Designing a minibinder against an OmpW family protein

The binder covers a broad, mostly hydrophobic stretch of β-strands on its target, an OmpW family protein. Small alanines lie among larger aliphatic and aromatic side chains there, with a few charged residues at the margins.

Target sequence: MKNWQKQIVAVACAALASTPALALEQGDWLVRVGPTWVIPNDDSGAVKPLGQKGVEVDSSVALGASLTYMITNNLGVEILAATPFSHDVSGSKDLSGLGTIAEVTHLPPTVTLQYYFNVSDVVRPYLGAGINYTAFFDEKLRASPLRDDMGYRKISLDDSFGWAVQAGVDVPLQNGWFVNAAVWYLSIDTTAKITGPGNDTLKVDVDIDPWTVMVGGGKHF

Starting binder, 89 residues: SMRDALIKAIDAQGPSEVVKKLRDFAKVMDPPPREDTIKFSELLRELLLERADREAAKGSEDGKELAAAFRWIAGPIQMFVDVLKRKSQ

Every structure here, and every gain, loss or lack of change, is computed rather than measured. Mutations are always in the binder, whose helix 4 supplies most of the starting interface. Each mutant is made from, and compared with, the parent sequence, meaning the best design so far.

What is the predicted effect of P76→D, in helix 4, on binding?

Result: Positive, and this mutant becomes the parent sequence. Proline rests against target A81 and A82, whereas aspartate keeps the A81 contact and hydrogen-bonds to the backbone of A82. Binder W72 also trades target L63 for A81, A82 and T83. The new bond may help, as may relieving a helix of proline.

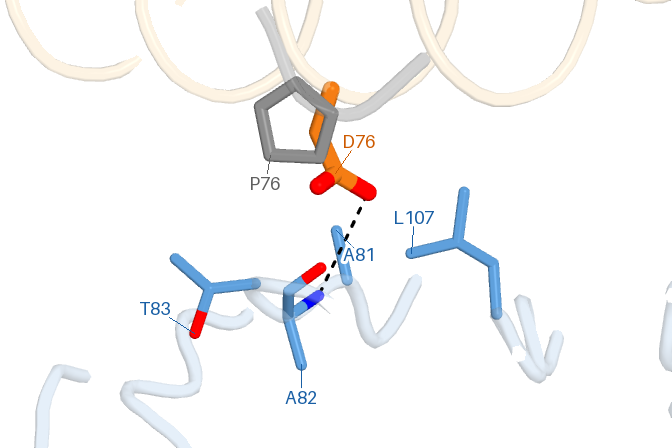
P76→D beside target A81, A82, T83 and L107, with the old side chain gray, the new one orange and target residues blue. In every panel, a dashed line is a polar contact in that particular model; the description keeps to bonds found in a majority of the models.

How does L6→I, in helix 1, alter recognition of the target?

Result: Predicted recognition is essentially unchanged, so the parent sequence stays. Neither of these similar hydrophobic side chains makes lasting contact with the target.

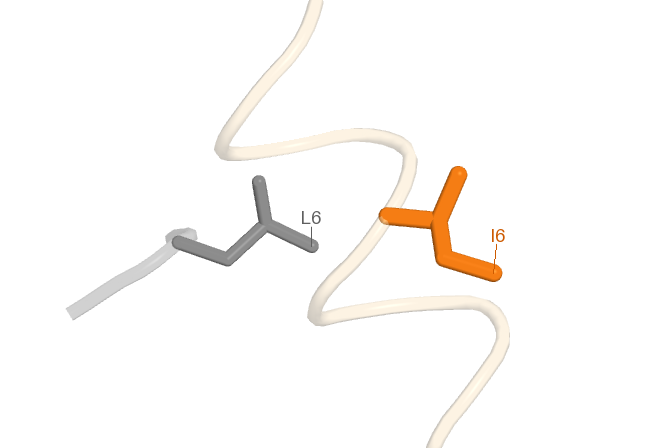
L6→I, with the old binder overlaid on the new pose and no target residue near enough to draw.

What would you expect from R51→F/M79→A/K87→G, in helices 3 and 4?

Result: Expect much weaker binding. The mutant cannot be placed reliably and is dropped. In the parent, R51 meets target W29, M79 lies against P84 and L107, and K87 forms a salt bridge with D159 and hydrogen bonds to the backbone of F136 and L157. Glycine cannot replace those lysine bonds, though any of the mutations could contribute.

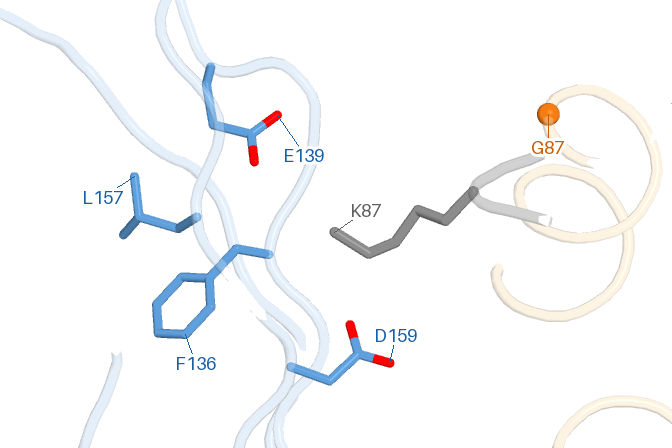
K87→G, overlaid on the parent's pose, with target F136, E139, L157 and D159.

Is V28→K, in helix 2, likely to gain or lose affinity?

Result: Likely neither, as predicted affinity holds, and the parent is retained. Neither valine nor lysine engages the target consistently, so the added charge has no evident partner there.

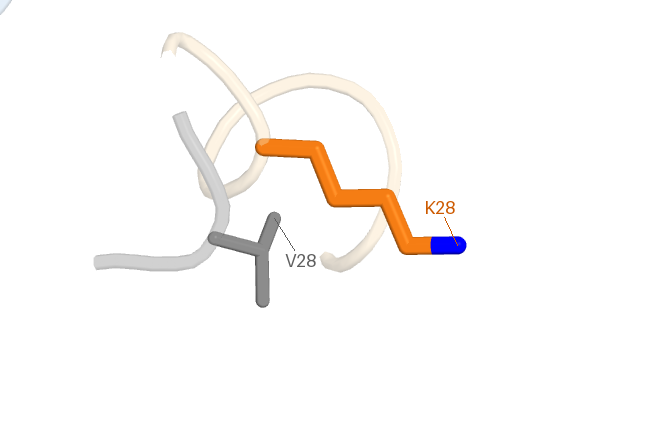
V28→K, with no target residue close enough to show.

How does F70→Y/D76→R/K87→V, all in helix 4, affect predicted binding?

Result: Negatively, and by a wide margin. No trustworthy complex emerges, and the parent stays. The mutations add a hydroxyl to the ring that lay against target W29 and L67, put a long cation in place of the aspartate bonded to A82, and remove the charge paired with D159. Each is a plausible cost.

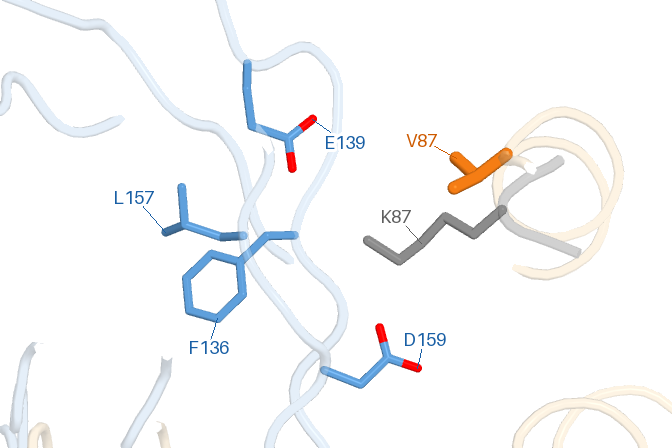
K87→V, superimposed on the parent's pose, near target F136, E139, L157 and D159.

How does the loop mutation P32→L change the way the binder recognises the target?

Result: Modelled recognition is about the same, and the mutation is not kept. Proline touches target Y133 and F161, leucine reaches only F161, and neighbouring binder P31 loses its F161 contact. The loop seems able to spare some of its packing against these rings.

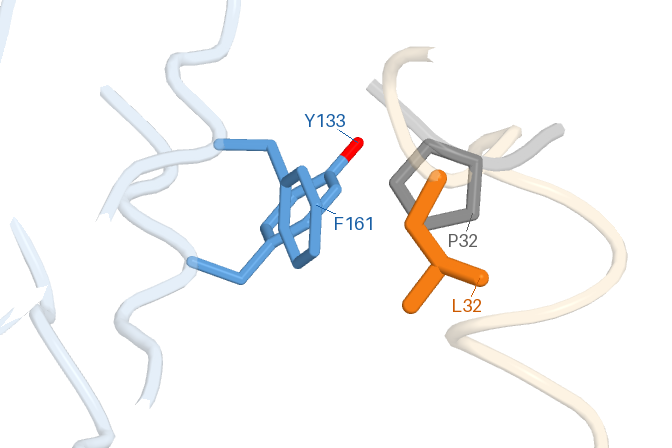
P32→L with target Y133 and F161.

What should happen with A26→Q/K27→R/M29→V, in helix 2 and the following loop?

Result: Expect roughly unchanged binding, so the parent stands. Binder A26 only grazes target W163, whereas Q26 contacts G162 and W163 and hydrogen-bonds to S187 and the F161 backbone. Binder R27 forms salt bridges with target D189 and D207 that lysine lacks, while V29 gives up most of methionine's contact with F161. Gains and losses may cancel, or the polar bonds may merely repay the cost of shedding water.

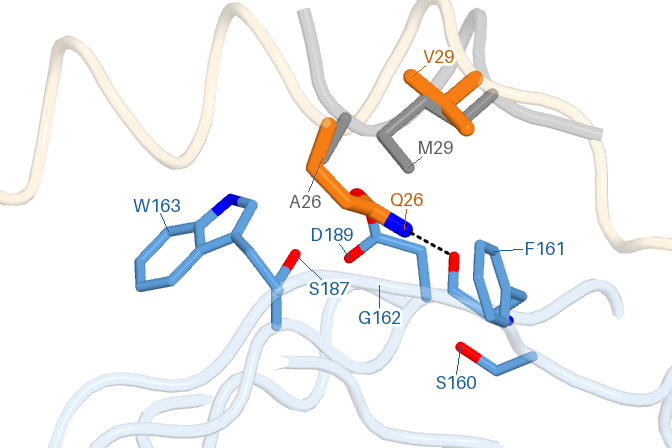
A26→Q/M29→V near target F161, G162, W163, S187 and D189.

Would T37→I/D76→V/F80→M, in helices 3 and 4, gain or lose affinity?

Result: It is predicted to lose affinity and is set aside. Binder I37 still meets target Y133, and M80 keeps phenylalanine's partners, L107, P109, Y133 and A135. Valine touches target A81 and A82, but its side chain cannot make aspartate's hydrogen bond. Elsewhere, binder W72 regains target L63 and binder P32 loses Y133. The missing bond or the missing aromatic ring could explain the decline.

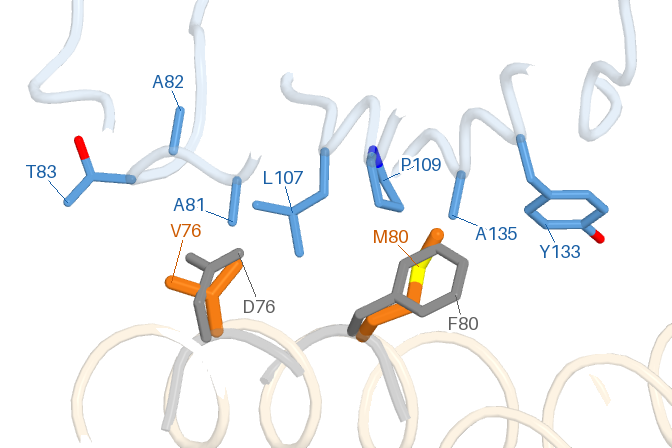
D76→V/F80→M among target A81, A82, L107, P109, Y133 and A135.

What is the computed effect on binding of D76→V/M79→I/R86→W, in helix 4?

Result: Strongly negative, leaving the parent in place. The binder shifts, V76 touches target A82 without a hydrogen bond, and I79 loses methionine's hold on P84 and L107. Binder W86 finds no regular partner, where arginine brushed target F137 and D138. Binder W72 also leaves target A81 and A82, and binder I73 leaves A65, suggesting that the helix as a whole sits less well.

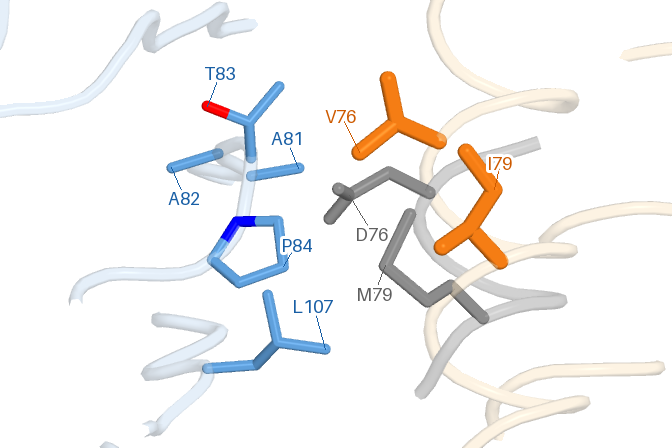
D76→V/M79→I beside target A81, A82, T83, P84 and L107.

How does recognition respond to L22→I/D76→N/F80→V, in helices 2 and 4?

Result: Predicted recognition worsens sharply, with no dependable binding mode, and the mutant is discarded. The parent's L22 only skims target W163, so the other mutations are likelier causes. Asparagine removes the charge beside target A82, and valine is probably too small to span L107, P109, Y133 and A135 as phenylalanine does.

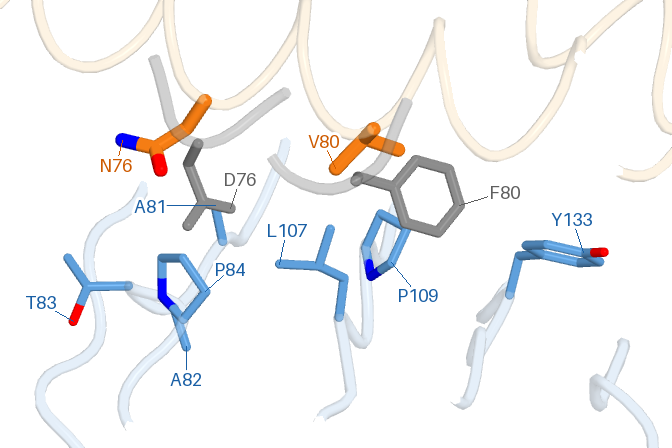
D76→N/F80→V with target A81, A82, L107, P109 and Y133.

What would you expect if L22→T/F80→Y/V83→Q were applied to the same two helices?

Result: Expect far weaker binding, so the parent remains. The mutant's position on the target is uncertain, but each mutation adds polarity. Since the parent's F80 occupies a hydrophobic patch and its V83 leans on target F137, burying an unpaired hydroxyl or amide may be the problem.

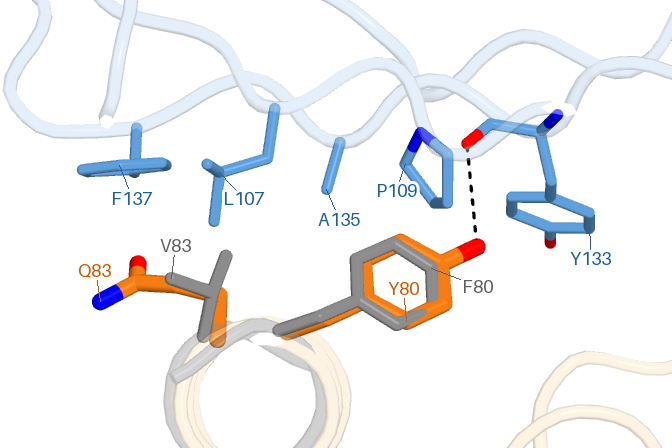
F80→Y/V83→Q near target L107, P109, Y133, A135 and F137.

Is affinity likely to rise or fall with E65→L/W72→Y/I73→M, in helix 4?

Result: Likely neither. Computed affinity holds, and the parent is kept. Binder L65 gives up glutamate's salt bridge to target K219 but lies against W177, K219 and F221. The smaller Y72 keeps target A65 and loses A81, A82 and T83, while M73 exchanges A65 for S66, L67 and A81. New packing may offset what is lost.

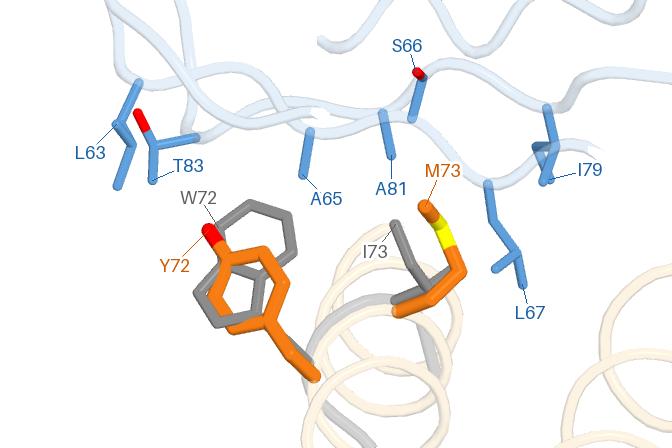
W72→Y/I73→M among target A65, S66, L67, A81 and T83.

What is the effect of M79→Q, in helix 4, on modelled binding?

Result: Neutral, and the parent is unchanged. Glutamine contacts target P84 and L107 just as methionine does, probably because it is similarly long and flexible.

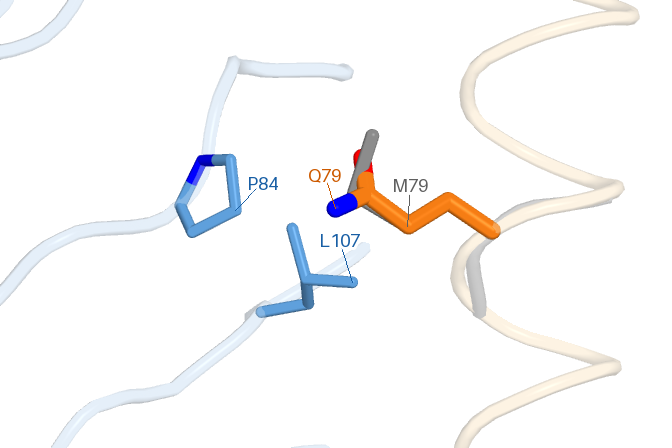
M79→Q beside target P84 and L107.

How does V28→K/P32→G/M79→Q, spanning helix 2, the next loop and helix 4, alter recognition?

Result: Predicted recognition improves, and this mutant becomes the parent sequence. Binder K28 still has no regular partner, Q79 retains target P84 and L107, and G32 only brushes proline's partners, Y133 and F161. Binder R51 loses its packing with target W29, but in helix 1, M2 gains target V111 and G130, and A5 gains L113. A more flexible loop might let helix 1 settle onto these strands. However, although the other two mutations are neutral singly, P32→G is not tested alone, so the credit belongs to the combination.

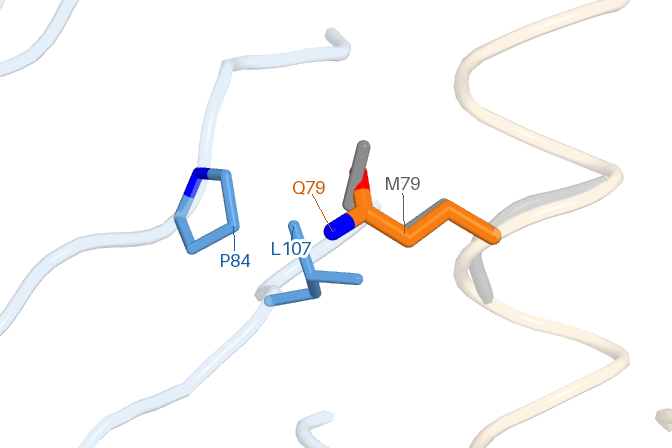
M79→Q in the triple mutant, with target P84 and L107.

What would you expect from R51→L/Q79→R/R86→Y, in helices 3 and 4?

Result: Expect much weaker binding. The mutant has no convincing placement and is not kept. In the parent, R51 makes only glancing contact with target W29, as R86 does with F137 and D138. Suspicion therefore falls on R79, which would bring a charge against nonpolar target P84 and L107, although its effect is not isolated.

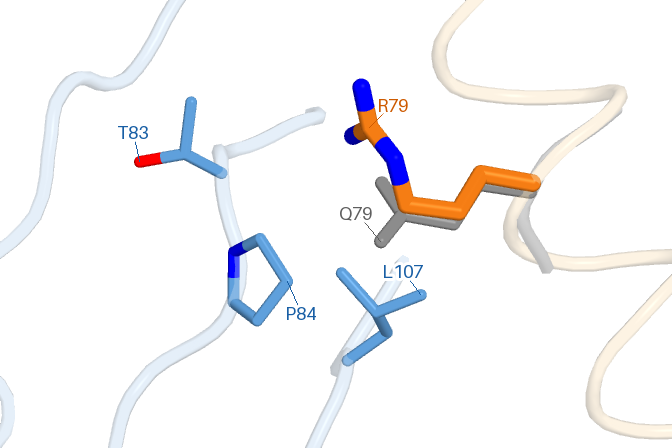
Q79→R, overlaid on the parent's pose, near target T83, P84 and L107.

The best design overall carries V28→K/P32→G/P76→D/M79→Q and is predicted to bind far better than the starting binder.

Final sequence: SMRDALIKAIDAQGPSEVVKKLRDFAKKMDPGPREDTIKFSELLRELLLERADREAAKGSEDGKELAAAFRWIAGDIQQFVDVLKRKSQ

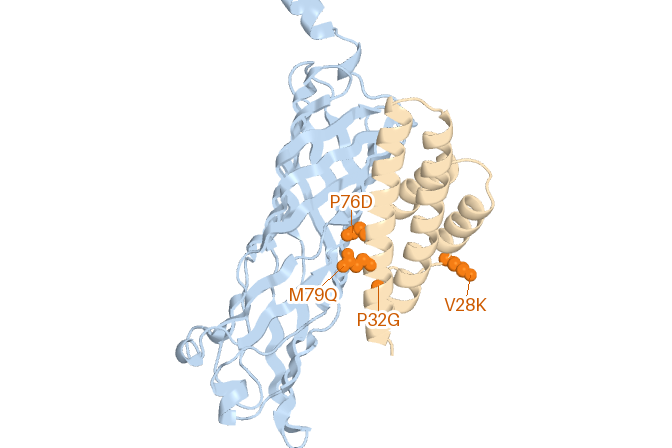
The final complex, with the target pale blue, the binder pale orange and side chains that differ from the start as orange spheres.

The predictions favor a helix 4 that lays hydrophobic side chains along the target's strands: L66 and F70 on target W29, W72 and I73 around A65, F80 across L107, P109, Y133 and A135, and V83 on F137. Binder M2 and A5 extend this coverage from helix 1. Polar side chains fit where they have partners, with binder D76 at the backbone of target A82, D62 and E65 at K219, and R34 and K87 at D159.

Binder position 79 accepts methionine or glutamine, positions 65, 72 and 73 tolerate a joint hydrophobic exchange, and the end of helix 2 and its loop are permissive. The predictions disfavor combinations that replace D76 or K87, swap F80 for a smaller or more polar residue, or put a short, β-branched or positively charged side chain at 79, though each warning rests on mutants with several changes.